Our target is the LPS-assembly lipoprotein LptE from a Rhodospirillaceae bacterium. The site we're looking at is a stretch of strands, bordered by loops and a helix.

Here is the target: MYQIKLSTLSFKIIRLAVFLNLIMATGCGFQPLYSHGSDNSSHVLNQLSRIQINPIENRTGQILRNLLQDKLTPLGVPSSPTYKLTISLKETRSDMAILRDSTSTFAKVKMDAKYQLINIETKNVLDSGTVTSTTVFNIVSSEYANLSAQKDARRRTARIISDSVRERLALFFLKNYK

And here is our starting minibinder, 73 residues long: MSEAIDKTFNAIELAQQNGNKEGIKLGVKTLRAMIDAMKKADEDGSEESIIPEEIVGSPAIYIAQQIIDANQQ

Here is the predicted structure of the unmutated complex.
Amino acid sequence: MYQIKLSTLSFKIIRLAVFLNLIMATGCGFQPLYSHGSDNSSHVLNQLSRIQINPIENRTGQILRNLLQDKLTPLGVPSSPTYKLTISLKETRSDMAILRDSTSTFAKVKMDAKYQLINIETKNVLDSGTVTSTTVFNIVSSEYANLSAQKDARRRTARIISDSVRERLALFFLKNYK
Amino acid sequence: MSEAIDKTFNAIELAQQNGNKEGIKLGVKTLRAMIDAMKKADEDGSEESIIPEEIVGSPAIYIAQQIIDANQQ
């Protein structure tokens, strides 16, 4: 009887202690609760969701625009946008045959994205900048493999640029939140 | 990864100018390692498939800098 009573009290204390330790573990700045880590205000997310993304030239631009829509406006194009985002892309490719054999030729692909965040009502440019992504692929004898590698390189640069542009826009709204 | 790729190409170009065959081979090996890592990340289908900078990018930058230092004097 006494062991059961002591065991019951200890069990409740142990369960509470485990609960508190779980809270402390998650409350110690456990980053999984904030998968993007930098979003401290629902107001920043609200501002990002009000961005209308203009069409971007080329196939890589269409990929980039779709990625940005998913990251900024996951519910689709805003019905009453406050901001317009324009992006221009510049691709530069440099091929390098390094070791005079067919296995050591590489293509370096650089993608420069110039963006402007514009207030639709005032037409003022609120933020602007250039984001750059560089990638590489091996050039081989198969034309099909080279086209596939170039497509993958362009998609990779678009993903990196989309993350960088979102990060810069989020920082702008964080710093200039009204 | 962008910095690692650019630096590795610069290192290779400098090694080529100096006829440093070992530097060239090391630079090519570094490019191939980065290409393989990027291909694996693409195949995994991660939305955040940024190549692990600490695993591949930082070692590649270090190697590229060693090649540059060896060929600038």

The target's strands offer hydrophobic side chains, including Met96, Phe106 and Val136, along with the positively charged Lys108, and its helix adds Arg156. The binder starts with its first two helices against this surface. Every structure and outcome here is computed, not measured. Each variant is built on the best design so far, which I'll call the template.

## Val28→Ala

Per the model, binding after Val28→Ala moves neither up nor down appreciably. This valine, in the binder's second helix, touches target Ile98 and Phe106. Alanine reaches only Phe106, so the Ile98 contact seems dispensable. We keep the template.

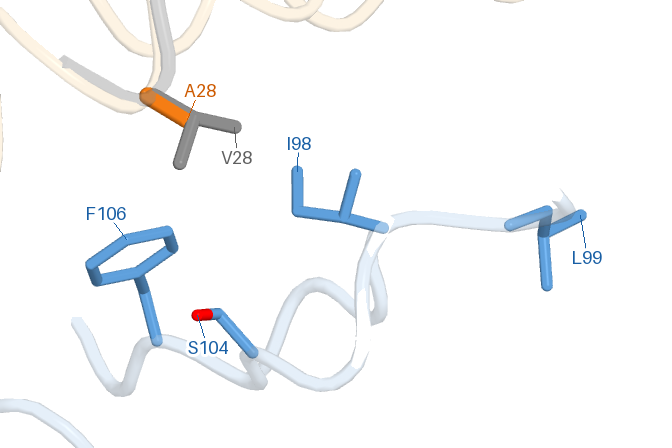
Val28→Ala near target Ile98 and Phe106, with the old side chain gray, the new one orange and target residues blue. In every panel, a dashed line is a polar contact in that particular model; the discussion ignores those that don't recur across predictions.

## Ile5→Leu + Gln16→Glu

Here's what Ile5→Leu + Gln16→Glu does: it sharply lowers predicted affinity. In the template's first helix, Ile5 nestles against target Lys108, Thr134, Thr135 and Val136, while Gln16 meets target Ile98. The variant can't be placed reliably, and we drop it. Altered branching or a new charge beside a hydrophobic residue could be responsible.

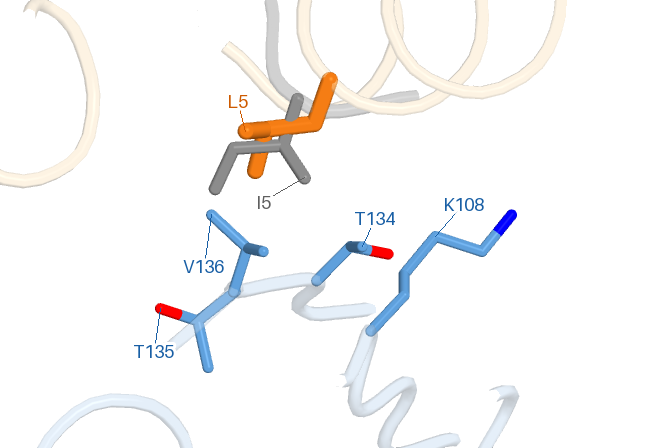
Ile5→Leu with target Lys108, Thr134, Thr135 and Val136.

## Ile50→Lys

With Ile50→Lys, the binder is expected to grip about the same. Neither side chain makes lasting contact with the target from this spot in the third helix, which may be why the charge is tolerated. The template stays.

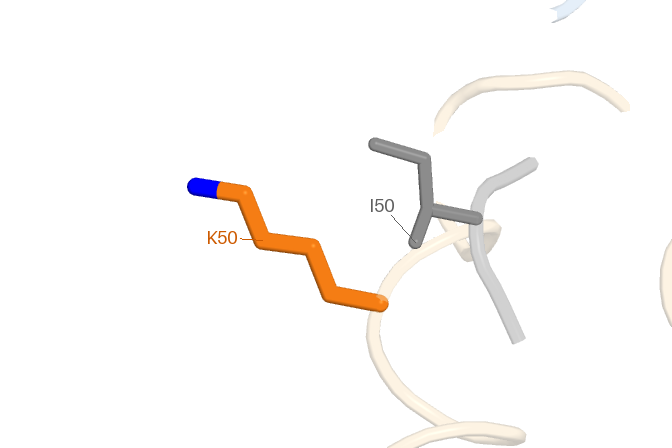
Ile50→Lys, with the old binder laid onto the new pose and no target residue close enough to draw.

## Met38→Val + Asp42→Lys

What Met38→Val + Asp42→Lys does to modelled binding is weaken it greatly. From the binder's second helix, Met38 rests against target Arg156, and Asp42 forms a salt bridge with it. Lysine could repel that arginine, and valine may be too short to reach it, but we have no trustworthy pose to check. Neither replacement is kept.

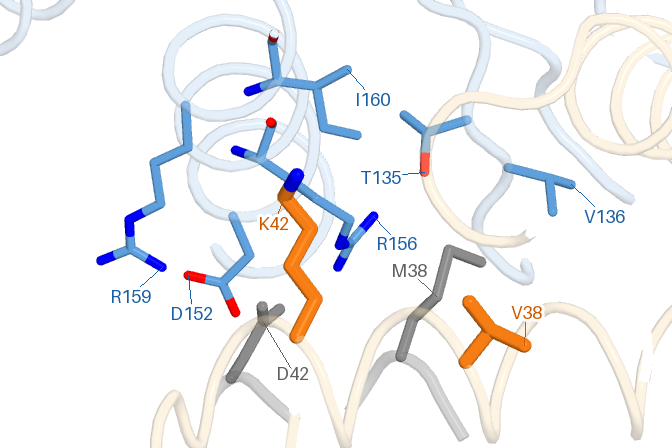
Met38→Val + Asp42→Lys laid onto the earlier pose, near target Arg156 and Arg159.

## Ile35→Glu

After Ile35→Glu, computed binding moves downward from the template's. This second-helix isoleucine lies against target Phe106, Val136, Phe137 and Asn138. Glutamate keeps Phe137 and hydrogen-bonds to the Asn138 backbone, which apparently doesn't repay the lost hydrophobic packing. Binder Lys21 also comes near the like-charged target Arg100. We keep isoleucine.

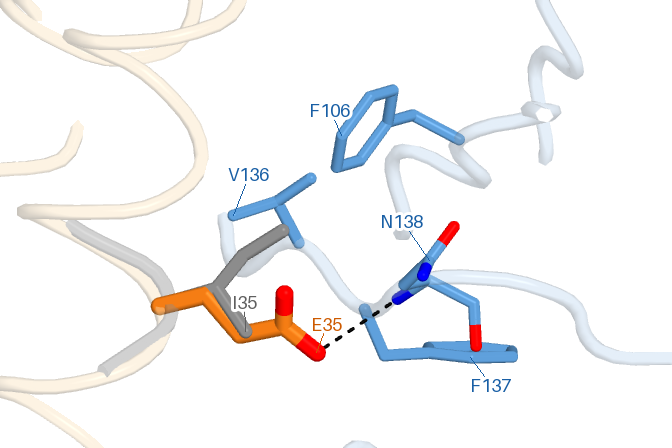
Ile35→Glu among target Phe106, Val136, Phe137 and Asn138.

## Glu13→Ala + Ile35→Tyr

Here's the prediction for Glu13→Ala + Ile35→Tyr: affinity falls a long way. In the template, first-helix Glu13 touches target Met96, and Ile35 fills the patch we just saw. Tyrosine may be too bulky there, but the new pose is uncertain and we can't separate the replacements. Both are set aside.

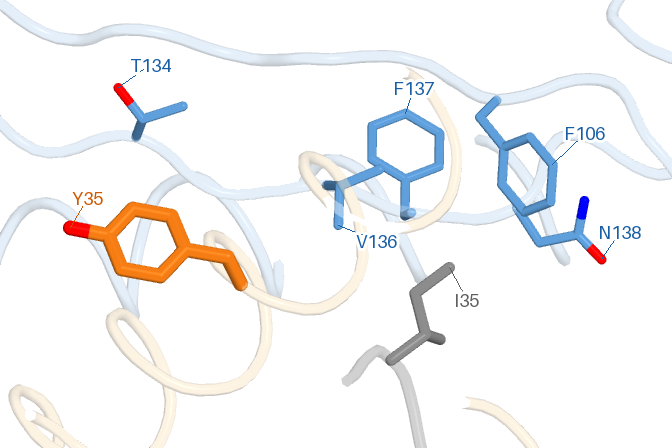
Ile35→Tyr laid onto the earlier pose, beside target Phe106, Val136 and Phe137.

## Asp42→Tyr + Glu48→Lys

With Asp42→Tyr + Glu48→Lys, the binder grips worse in the model. Tyrosine leans on target Arg155, giving up the salt bridge to Arg156, and binder Met38 loses Arg156 too. Binder position 48, in the third helix, has no stable partner before or after. Making the binder more positive plausibly suits these arginines poorly, and the template stands.

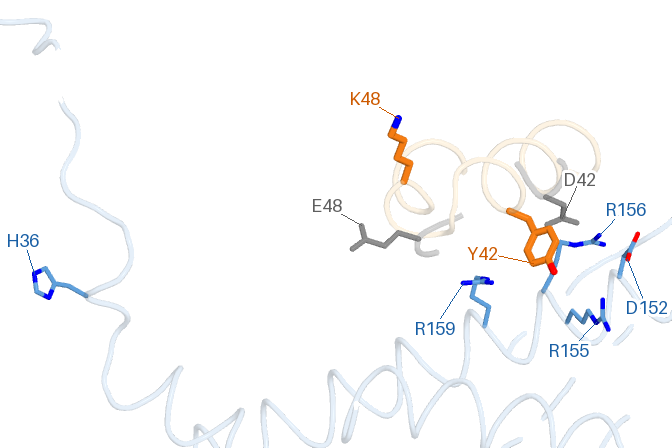
Asp42→Tyr + Glu48→Lys with target Arg155, Arg156 and Arg159.

## Arg32→Phe

What Arg32→Phe does to predicted binding is strengthen it. The arginine, in the binder's second helix, hydrogen-bonds to target Ser104 and lies against Phe106. Phenylalanine gives up that bond, keeps Phe106 and adds target Asn138. Ring against ring is probably a better match than a flexible, charged chain. This becomes our template.

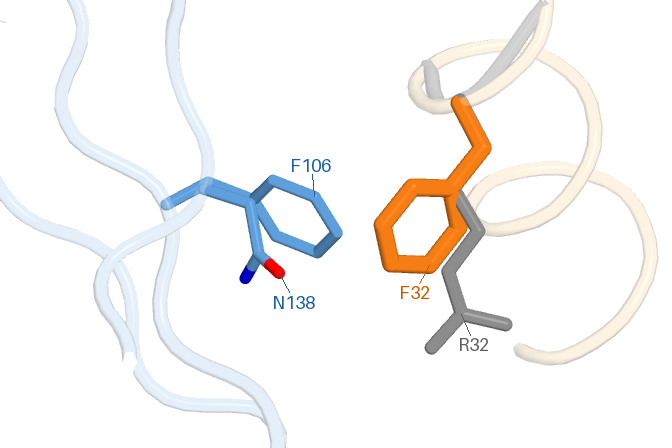
Arg32→Phe near target Phe106 and Asn138, with the old binder laid onto the new pose.

## Ser2→Asp

Per the model, binding after Ser2→Asp stays roughly level with the template's. At the start of the binder's first helix, either residue touches target Thr134 and hydrogen-bonds to its backbone. Aspartate also meets target Ser133, with no evident benefit, so we don't adopt it here.

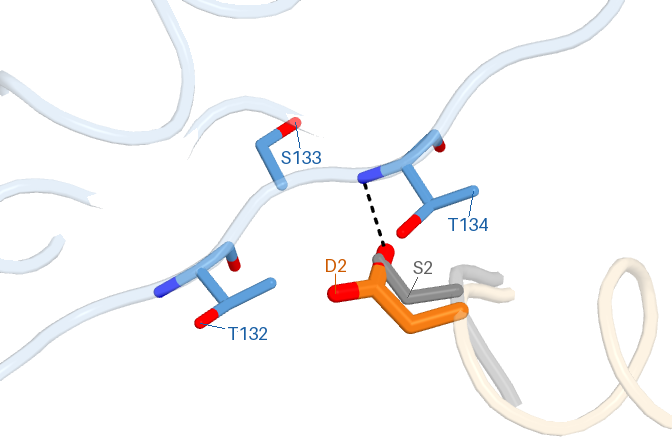
Ser2→Asp beside target Thr132, Ser133 and Thr134.

## Ile51→Glu

Here's what Ile51→Glu does: it leaves computed affinity essentially unchanged. Neither residue engages the target consistently from the third helix. Binder Ile35 loses touch with target Asn138, apparently at little cost. The template stays.

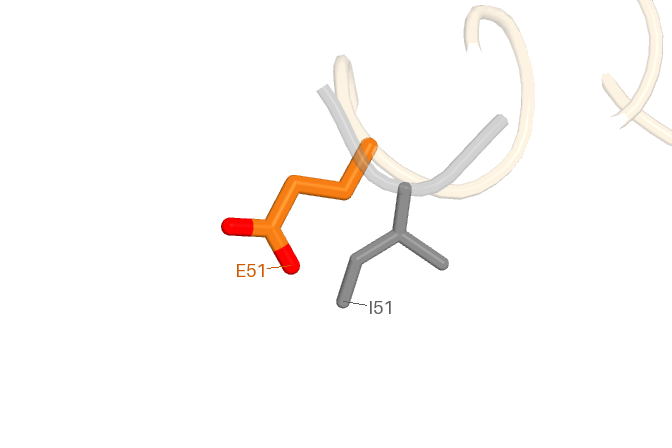
Ile51→Glu, with no target residue near enough to show.

## Val28→Ala + Ser58→Ala

With Val28→Ala + Ser58→Ala, the predicted grip is about the same. Once again, binder Ala28 lets go of target Ile98 and holds on to Phe106. Position 58, in the binder's third helix, has no regular target contact either way. We carry neither forward.

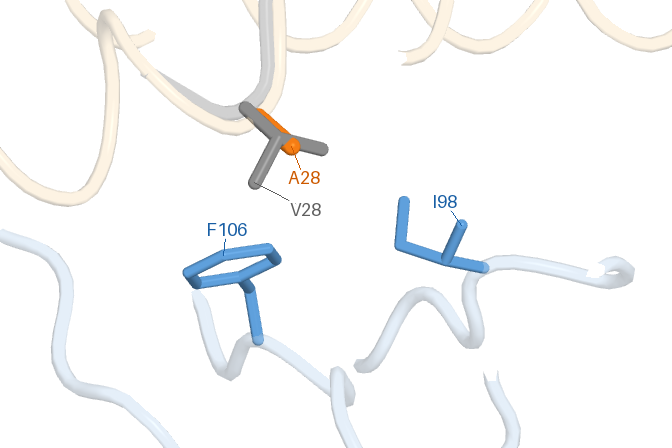
Val28→Ala with target Ile98 and Phe106.

## Ile24→Thr

What Ile24→Thr does to modelled binding is leave it much as it is. Both side chains only graze target Ile98 from the second helix, so there is probably little packing to lose by going smaller and more polar. We keep the template.

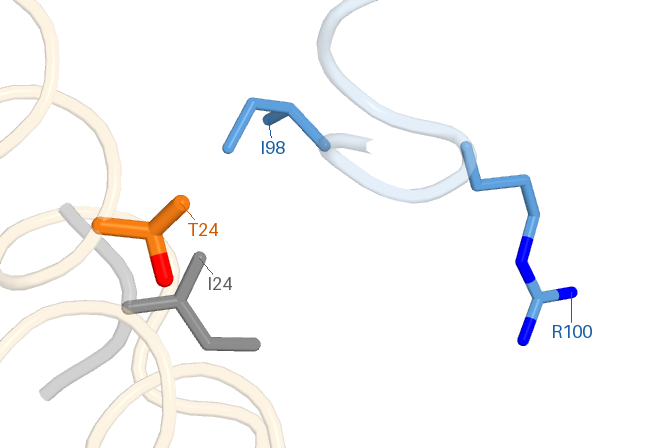
Ile24→Thr near target Ile98 and Arg100.

## Ser2→Asp + Pro52→Tyr

Per the model, binding after Ser2→Asp + Pro52→Tyr moves upward. Binder Asp2 again adds target Ser133. Position 52 has no persistent target contact before or after, but its third-helix neighbour Glu53 gains a salt bridge to target Arg156. Since Ser2→Asp alone made little difference on this template, Pro52→Tyr seems to matter, by itself or with Asp2. Perhaps removing proline lets the backbone reposition Glu53. Both replacements enter the template.

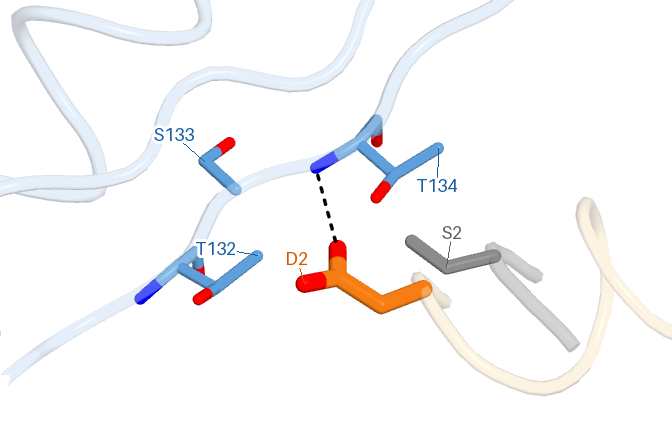
Ser2→Asp alongside target Thr132, Ser133 and Thr134.

## Asn10→Glu

Here's what Asn10→Glu does to expected affinity: it keeps it about where it was. Although this position is in the binder's first helix, neither side chain settles against the target, so the added charge has no obvious partner. Asparagine stays.

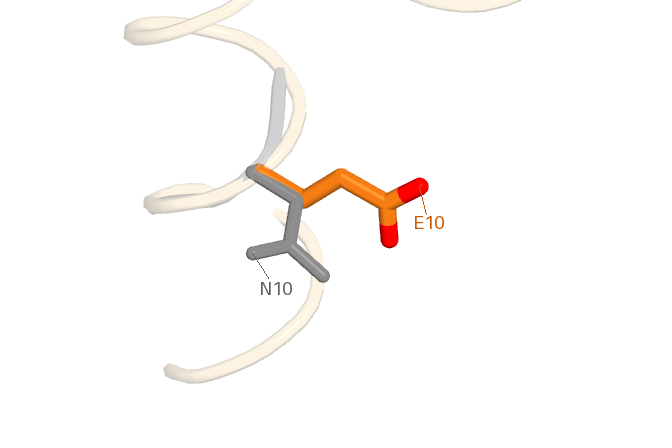
Asn10→Glu, with the old binder laid onto the new pose and no target residue within drawing range.

## Val28→Leu + Ile35→Asn

With Val28→Leu + Ile35→Asn, the binder is predicted to grip far worse. Leucine keeps target Phe106 but loses Ile98. Asparagine only brushes target Phe106, Val136 and Phe137, where isoleucine sat snugly. The pose shifts, and binder Glu53 loses its salt bridge. A polar residue on that hydrophobic patch is a likely cause, though leucine may contribute. We discard the pair.

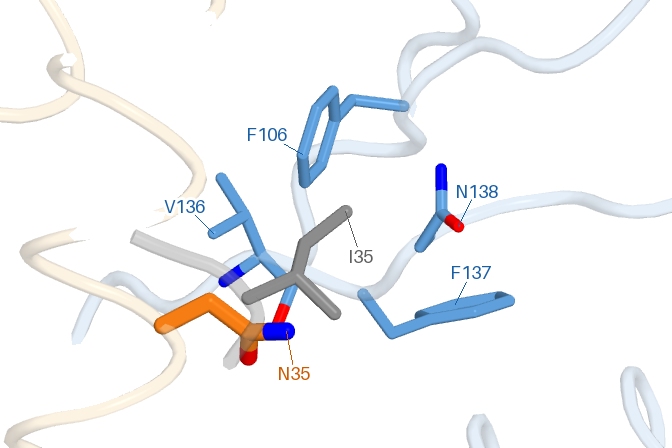
Ile35→Asn with target Phe106, Val136, Phe137 and Asn138.

## Pro59→Tyr

What Pro59→Tyr does to computed binding is strengthen it. Neither residue holds a contact with the target from the third helix. The binder shifts, bringing its Lys21 near target Arg100, a pairing of like charges, so the contacts don't explain the gain. The variant becomes our template.

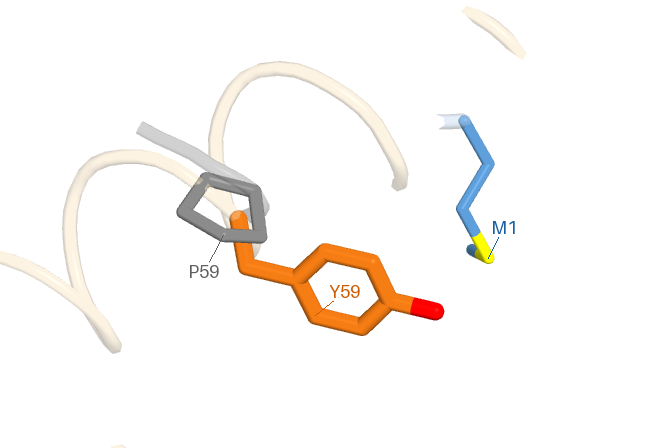
Pro59→Tyr and target Met1, with the old binder laid onto the new pose.

## Ile12→Val + Glu53→Ile

After Ile12→Val + Glu53→Ile, predicted binding moves downward. In the first helix, valine preserves the contact with target Met96. Binder Ile53, however, can't form the salt bridge to target Arg156, and binder Asp42 loses its packing against that arginine. Those losses are the likelier cause, though neither replacement is tested alone. The template stands.

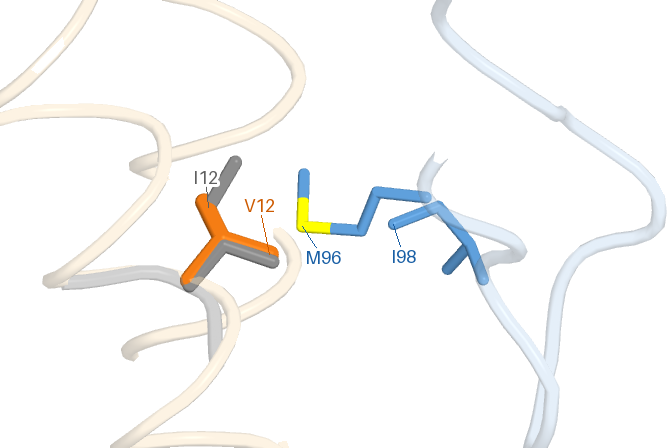
Ile12→Val near target Met96 and Ile98, with the old binder laid onto the new pose.

## The resulting design

The best design carries Ser2→Asp + Arg32→Phe + Pro52→Tyr + Pro59→Tyr. It is predicted to bind far better than the start, and its interface is modelled with confidence.

Here is its sequence: MDEAIDKTFNAIELAQQNGNKEGIKLGVKTLFAMIDAMKKADEDGSEESIIYEEIVGSYAIYIAQQIIDANQQ

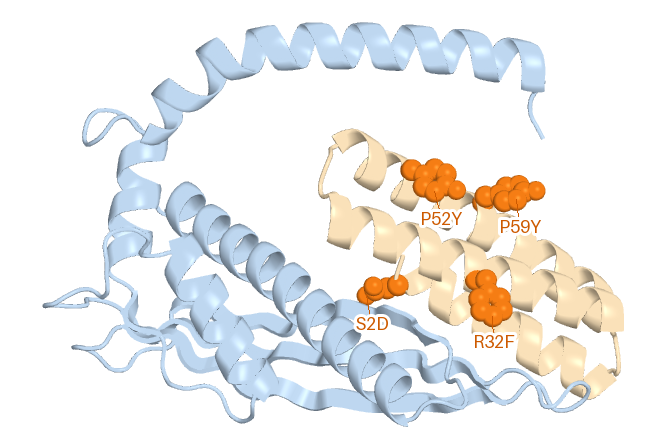
The whole final complex, with the target pale blue, the binder pale orange and side chains that differ from the start as orange spheres.

So what does this target want? The predictions favor a hydrophobic centre over target Met96, Phe106 and Val136, supplied here by binder Ile5, Phe9, Ile12, Leu31, Phe32 and Ile35. They prefer phenylalanine to arginine at 32, and isoleucine at 35, where every variant with a charged, polar or bulkier residue fares worse. Binder position 28 tolerates something smaller, and 24 something more polar.

Around that centre, they favor acidic side chains facing the target's positive charges: binder Asp42 with target Arg156 and Arg159, and binder Glu53 with Arg156, which binder Met38 also touches. Binder Asp6 pairs with target Lys108, although it is never varied. In the third helix, the favored designs have tyrosine in place of proline at 52 and 59, probably for indirect reasons.

On these predictions, avoid disturbing binder Ile35 or stripping away the partners of target Arg156, and be wary of changing binder Ile5 and Gln16 together.